Biochemist: The target is sporulation protein YabP from Brockia lithotrophica: MVANAGHELALKGRKYLAVSGVVKVDRFDDEEFLVETGEGYLLIRGEGLTLRHLDVEVGDIAIEGRIDEMLYLEEGPGRERRGLFGKLFG

The starting antibody Fv, numbered sequentially along each chain, is: VH: QVQLVQSGAEVKKPGASVKVSCKVSGYFFLLLIVHWVRQAPGKGLEWMGGFAVFFETPIYAQKFQGRVTMTEDTSTDTAYMELSSLRSEDTAVYYCATGSIFKYRGNGLDPWGQGTLVTVSS VL: QSVVTQPPSVSAAPGQKVTISCSGSSSDFAGYSFSWYQQLPGTAPKLLIYDNNKRASGIPDRFSGSKSGTSATLGITGLQTGDEADYYCGTWDSSRGVEVFGGGTKLTVL

Computed backbone of the complex, before any changes:
């Protein structure tokens, strides 16, 4: 059986968000994160967001702050739509 | 590198309690399940329970229900296992070991602490 | 009461192959993933195999794992005297949130 990177989320109190199956963190600031996962691009929006943990070998991240929104994008940068959506989160 | 460093050996009398510590470094503590496994002299591995740090939730093996308490301190990334009402058959090496809160990481416990010998004698 | 069973001992000569079995009840373990641990004398257990057949970091490919139904097998080829150790299988029962270890198998390399 091919091991899926196993993209999973755990959210505690809208304050701590743990994400597995992470390929990379495309960009982030205190209001949003764009995270490339094995199940697509995940947009996370909120306030006071900080990256508390990143392990590229394991593919785990942890974000702390107020989590307002989590959205999977159907046409992220890795799907050859980068030029059209270069300001997707700006 | 993830490391688990346990507190030192202890000698206890029957009826006492023991609290073993396990300091975790090299990984984000919140993402771990800390397992406790003991091994009596000449015997096999016996799972005692685990503590999922993210969920603040212990699960105890039925054999130890009522005698074991597993806790943590996220300010020091340290897990604790306390076993009360000690008997001579509780003499064992007590290990901590880590797993992930994420299922896809598999069921393997890695790494293990160095072990803590607890000797219960009168 | 769910248990997994291992043979108490196995032996083989250097350079040979050995397998160690780990069997559980069909109702309790058919959907579970198995792991394997090596315990050298006087040391903590070390993870060899996780998720049935994946080698832990740094484990040479002469160690392999497989699963069929409720049974798991650890294979060791090219036996070395340094492989003499106790070997444990473990399985995680996600429905009850418990870990179950086999009784252990002592490998002697003669």
């Amino acid at each position: 059986m091919v091991a899926n990177a196993g993209h999973e989320l755990a959210l505690k109190g809208r304050k701590y968000l743990a994400v597995s199956g992470v390929v990379k963190v495309d960009r982030f600031d205190d209001e949003e994160f764009l995270v490339e996962t094995g199940e697509g691009y995940l947009l996370i929006r909120g306030e006071g967001l900080t990256l508390r943990h990143l392990d590229v070998e394991v593919g785990d991240i942890a974000i702390e702050g107020r989590i307002d929104e989590m959205l999977y994008l159907e046409e992220g940068p890795g799907r050859e739509r980068r030029g059209l959506f270069g300001k997707l989160f700006g | 590198q993830v490391q688990l460093v346990q507190s030192g050996a202890e000698v206890k009398k029957p009826g006492a309690s023991v609290k073993v510590s396990c300091k975790v470094s090299g990984y984000f503590f919140l993402l771990l399940i800390v397992h406790w496994v003991r091994q009596a002299p000449g015997k096999g591995l016996e799972w005692m329970g685990g503590f999922a740090v993210f969920f603040e939730t212990p699960i105890y093996a039925q054999k130890f229900q009522g005698r074991v308490t597993m806790t943590e301190d996220t300010s020091t990334d340290t897990a604790y296992m306390e076993l009360s009402s000690l008997r001579s058959e509780d003499t064992a090496v007590y290990y901590c070991a880590t797993g992930s809160i994420f299922k896809y990481r598999g069921n393997g416990l890695d790494p293990w602490g160095q072990g803590t010998l607890v000797t219960v004698s009168s | 009461q769910s248990v997994v069973t291992q043979p108490p001992s196995v032996s083989a000569a250097p350079g040979q192959k050995v397998t160690i079995s780990c069997s559980g009840s069909s109702s309790d373990f058919a959907g579970y993933s198995f792991s394997w641990y090596q315990q050298l004398p006087g040391t903590a257990p070390k993870l060899l195999i996780y998720d049935n057949n994946k080698r832990a970091s740094g484990i040479p490919d002469r160690f392999s794992g497989s699963k069929s139904g409720t049974s798991a097998t650890l294979g060791i080829t090219g036996l070395q005297t340094g492989d003499e150790a106790d070997y444990y299988c473990g399985t995680w029962d996600s429905s009850r949130g418990v870990e179950v270890f086999g009784g252990g198998t002592k490998l002697t390399v003669l």

Structural biologist: All structures and changes in binding discussed here are predictions rather than measurements.

Biochemist: What does heavy-chain F102Y do?

Structural biologist: It makes a poorer predicted binder, so the baseline stays. Phe102 in CDR-H3 rests against target Glu8, Ala18, Val19, Ser20 and Asp60, whereas the tyrosine variant cannot be placed reliably. The added hydroxyl may lack room or a hydrogen-bond partner there.

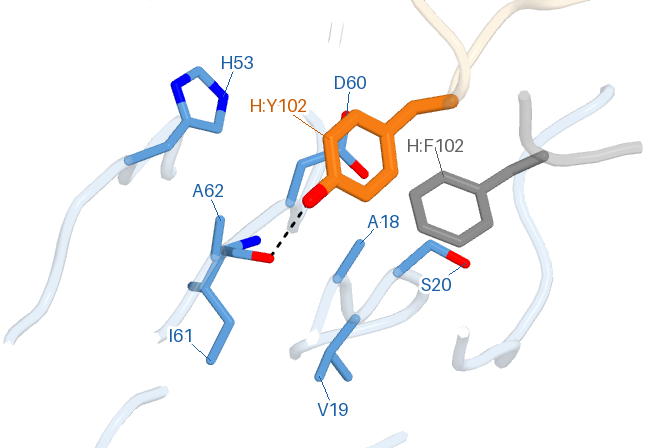
Heavy-chain F102Y, old side chain gray and new orange, with target residues including Ala18, Val19, Ser20 and Asp60 in blue. In every panel, a dashed line is a polar contact in that particular model; the discussion ignores those that don't recur across predictions.

Biochemist: And the same substitution in CDR-H1, heavy-chain F28Y?

Structural biologist: That variant outperforms in silico and becomes the baseline. Both rings lie against target Arg52, His53 and Ala62. A hydroxyl may suit these fairly polar surroundings, although no new contact explains the gain.

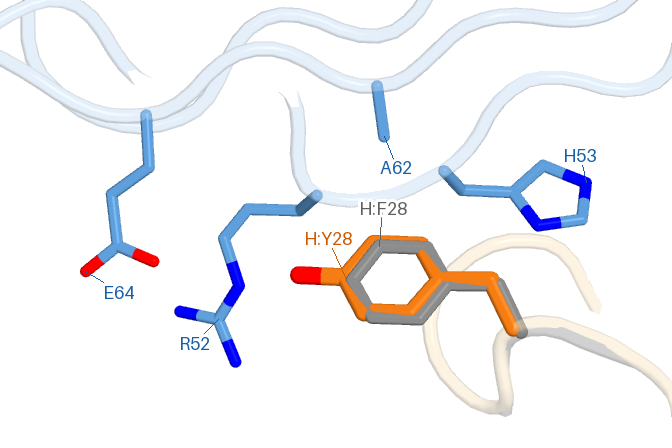
Heavy-chain F28Y beside target Arg52, His53, Ala62 and Glu64.

Biochemist: How about heavy-chain Y104V?

Structural biologist: Predicted binding is about the same, so Tyr104 stays. Valine loses target Ala5 but keeps Gly6 and Glu8, including a backbone hydrogen bond to Glu8 that needs no ring. Heavy-chain Tyr27 also loses contact with target Asp55.

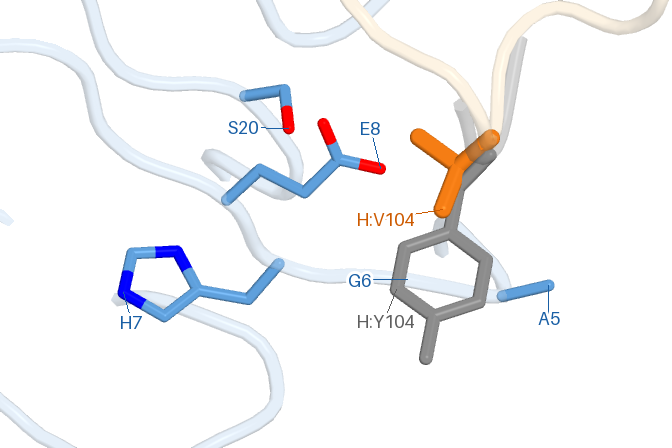
Heavy-chain Y104V near target Ala5, Gly6 and Glu8.

Biochemist: What comes of heavy-chain Y28A/L30I/Y104S/R105Y?

Structural biologist: The calculation has no clear preference, and the baseline holds. The antibody shifts, with Ala28 keeping only target His53 while Ile30 reaches Arg52 and His53. Ser104 hydrogen-bonds to target Glu8. Tyr105 replaces arginine's salt bridge to target Asp60 with a hydrogen bond, and trades Val58 for Val2, Ala5 and Ser20. Gains and losses plausibly cancel.

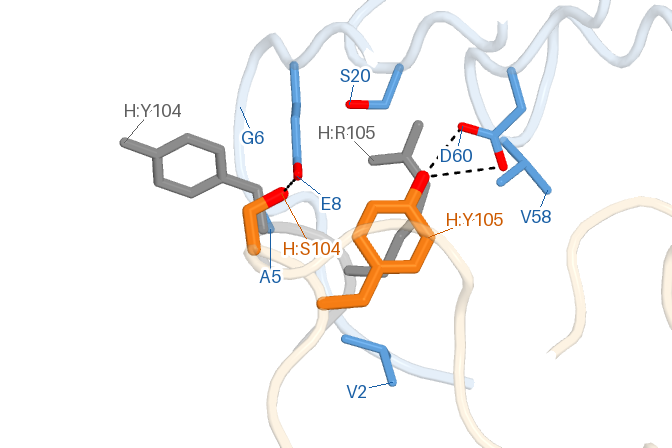
Heavy-chain Y104S/R105Y with target Val2, Glu8, Ser20 and Asp60.

Biochemist: What happens with heavy-chain Y27H?

Structural biologist: It is predicted to diminish binding and is dropped. Tyr27 in CDR-H1 leans on target His53 and Asp55 and hydrogen-bonds to Asp60. Histidine makes no lasting contact, perhaps because its shorter side chain cannot span that patch.

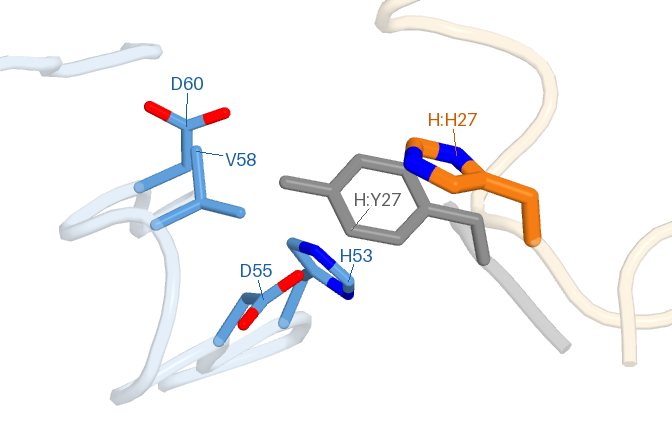
Heavy-chain Y27H opposite target His53, Asp55, Val58 and Asp60.

Biochemist: And heavy-chain Y28Q/F55R/F102P with light-chain Y50D?

Structural biologist: The calculation strongly disfavors it, leaving the baseline in place. No reliable binding arrangement emerges. The variant removes the rings facing target Arg52 and Val19, and proline may distort CDR-H3, but the four changes cannot be judged separately.

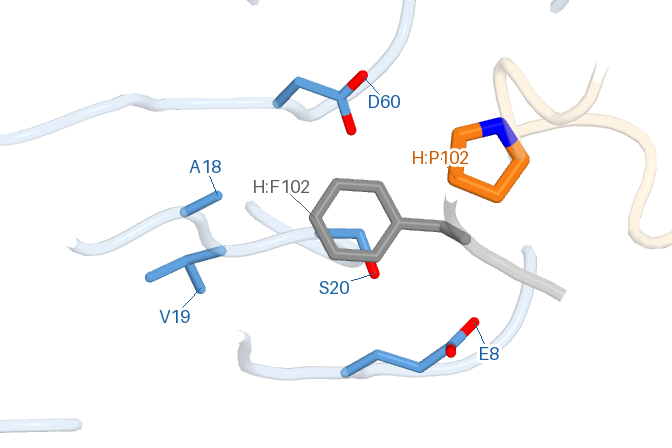
Heavy-chain F102P, overlaid on the earlier design's pose, with target Glu8, Ala18, Val19 and Ser20.

Biochemist: What about an aliphatic side chain, heavy-chain Y27I?

Structural biologist: It underperforms in silico, so tyrosine remains. Isoleucine keeps neither the packing against target His53 and Asp55 nor the hydrogen bond to Asp60. Taken with histidine, this suggests the site prefers a long aromatic side chain with a polar tip.

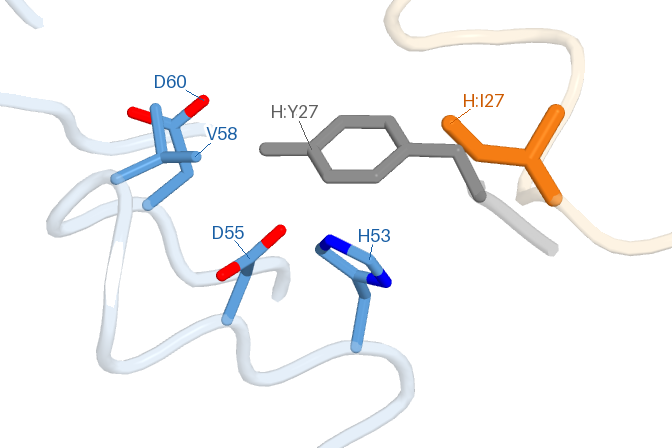
Heavy-chain Y27I with target His53, Asp55, Val58 and Asp60.

Biochemist: How does heavy-chain F102L/Y104I fare with light-chain Y50G?

Structural biologist: It is a far poorer predicted binder and is set aside. Two CDR-H3 rings that touch target Glu8 are gone, and the variant's placement is too uncertain to assign contacts. Losing Phe102 is a plausible cause, though it is not isolated here.

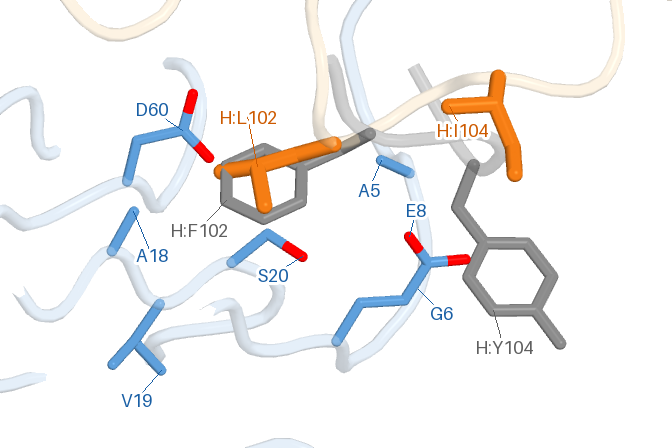
Heavy-chain F102L/Y104I near target Gly6, Glu8, Ala18 and Ser20.

Biochemist: And heavy-chain Y104F alone?

Structural biologist: This change is predicted to boost binding and joins the baseline. Phe104 gives up tyrosine's contacts with target Ala5, Gly6 and Glu8, and heavy-chain Lys103 loses its backbone bond to Glu8. Meanwhile, heavy-chain Phe102 trades target Asp60 for Leu9, and Lys103 reaches target Val2. The loop may settle more comfortably, but the contacts give no clear explanation.

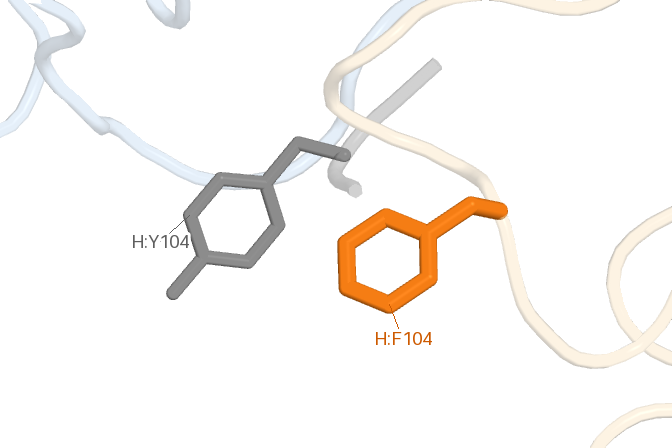
Heavy-chain Y104F, with the old binder overlaid on the new pose and no target residue close enough to draw.

Biochemist: What of heavy-chain F54L/F55A/S100L plus light-chain Y50G?

Structural biologist: It underperforms badly in silico and is not kept. Phe54 in CDR-H2 covers target Ala10, Leu11, Lys12, Tyr16 and Ala18, while leucine retains only the backbone hydrogen bond to Lys12. Ala55 loses target Ala10, and light-chain Gly50 only grazes target Val2. New contacts, such as heavy-chain Leu100 against target Met1, apparently cannot compensate.

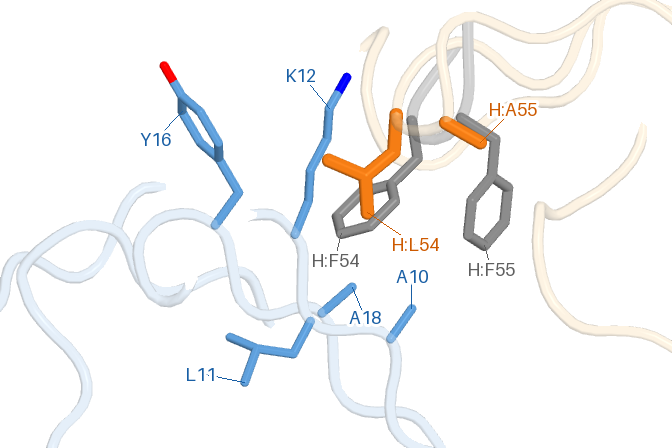
Heavy-chain F54L/F55A beside target Ala10, Lys12, Tyr16 and Ala18.

Biochemist: What does heavy-chain L31F do?

Structural biologist: It is predicted to diminish binding sharply, so leucine stays. Leu31 sits against target His53, Asp60 and Ala62, and phenylalanine adds Ala18 and Ile61. However, heavy-chain Tyr27 loses target His53, and heavy-chain Tyr28 loses target Arg52. The larger ring may gain its contacts by crowding its CDR-H1 neighbors.

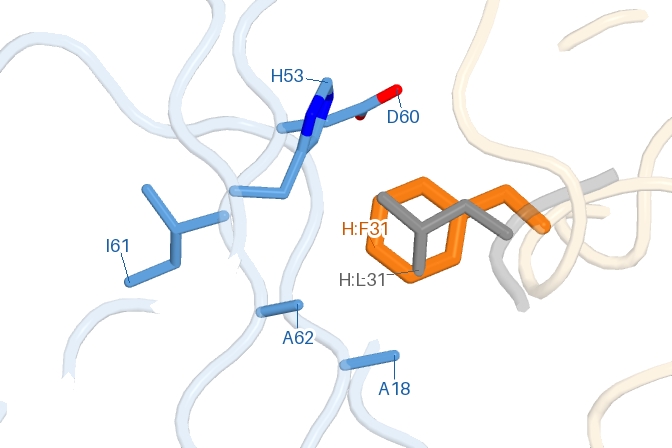
Heavy-chain L31F among target Ala18, His53, Asp60, Ile61 and Ala62.

Biochemist: How about heavy-chain L30M/A52N/F104N/R105I?

Structural biologist: The calculation favors it, and all four changes enter the baseline. Met30 settles against target Tyr16, which leucine only brushes, and a flexible, sulfur-containing side chain often suits an aromatic neighbor. The other three positions make no persistent target contact before or after, but methionine cannot be credited alone.

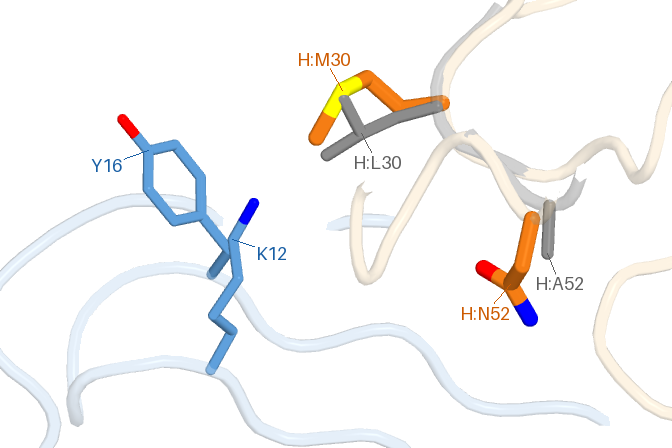
Heavy-chain L30M/A52N with target Lys12 and Tyr16.

Biochemist: And heavy-chain Y27G/F54M/I101Q/F102L?

Structural biologist: That is a much poorer predicted binder, and the baseline stands. It removes the rings covering three target patches, around His53, Lys12 and Val19, and yields no trustworthy pose. Lost aromatic packing is a likely cause, though each change's share is unknown.

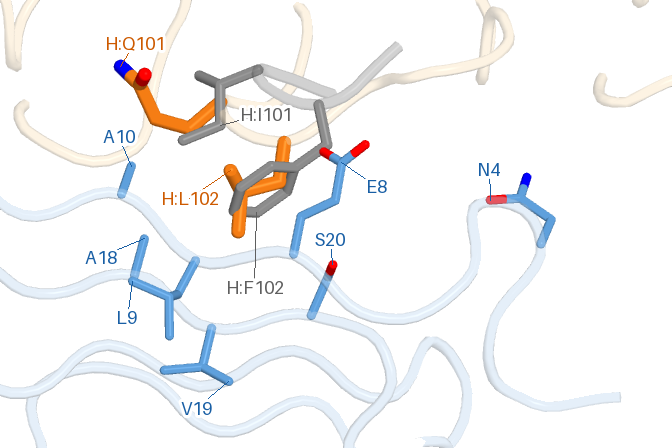
Heavy-chain I101Q/F102L near target Glu8, Ala10, Ala18 and Val19.

Biochemist: What about heavy-chain N107R with light-chain S94D/G97L?

Structural biologist: The variant is a better predicted binder and becomes the baseline. Heavy-chain Asn107 only skims target Val2, and neither its replacement nor the two CDR-L3 residues holds a target contact. Elsewhere, heavy-chain Lys103 regains its backbone bond to target Glu8, and heavy-chain Asn104 hydrogen-bonds to the backbone of target Gly6, while packing against target Met1 is lost. The benefit may be indirect, through the shape of CDR-H3.

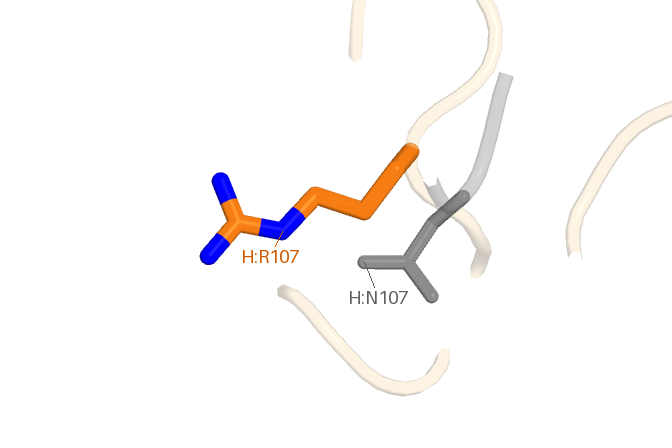
Heavy-chain N107R, with no target residue near enough to show.

Biochemist: How does heavy-chain F54L/F55L/I101F do with light-chain R55V?

Structural biologist: It is strongly disfavored by the calculation and is discarded. Heavy-chain Leu54 keeps target Tyr16 and the backbone bond to Lys12 but loses the ring's other packing. Heavy-chain Phe101 touches target Ala10 as Leu55 lets go of it, and heavy-chain Tyr27 loses its hydrogen bond to target Asp60. Both CDR-H1 and CDR-H2 seem less well seated.

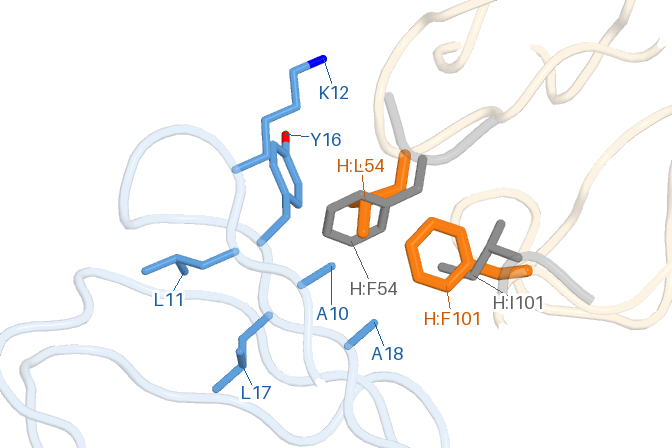
Heavy-chain F54L/I101F beside target Ala10, Lys12, Tyr16 and Ala18.

Biochemist: Which design comes out best overall?

Structural biologist: The one carrying heavy-chain F28Y/L30M/A52N/Y104N/R105I/N107R and light-chain S94D/G97L. It far outperforms the start in silico, with a confidently modelled interface. Its sequence is: VH: QVQLVQSGAEVKKPGASVKVSCKVSGYYFMLLIVHWVRQAPGKGLEWMGGFNVFFETPIYAQKFQGRVTMTEDTSTDTAYMELSSLRSEDTAVYYCATGSIFKNIGRGLDPWGQGTLVTVSS VL: QSVVTQPPSVSAAPGQKVTISCSGSSSDFAGYSFSWYQQLPGTAPKLLIYDNNKRASGIPDRFSGSKSGTSATLGITGLQTGDEADYYCGTWDDSRLVEVFGGGTKLTVL

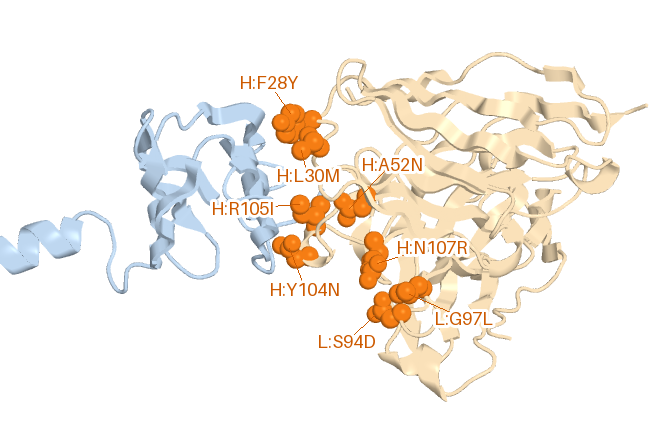
The whole final complex, target pale blue and binder pale orange, with side chains that differ from the start as orange spheres.

Biochemist: So what does this target want from a binder?

Structural biologist: The predictions favor heavy-chain aromatic rings laid across its strands. Tyr27 covers target His53, Asp55 and Val58 and hydrogen-bonds to His53 and Asp60, while Tyr28, preferred over phenylalanine, meets target Arg52. Phe54 covers target Ala10 to Lys12 and Tyr16, and Phe102 spans target Glu8 to Ala10 and Ala18 to Ser20.

Smaller heavy-chain residues fill in around the rings: Leu31 against target His53 and Ala62, Met30 against target Tyr16, and Ile105 against target Ser20 and Val58. Polar groups complete the interface, with heavy-chain Glu56 forming a salt bridge to target Lys12, and heavy-chain Lys103 and Asn104 making backbone bonds to target Glu8. Heavy-chain positions 104 and 105 tolerate varied side chains.

In the heavy chain, the predictions argue against histidine or isoleucine at 27, a bulky ring at 31 and even an added hydroxyl at 102. They also favor keeping Phe54, though that evidence comes only from variants with several changes.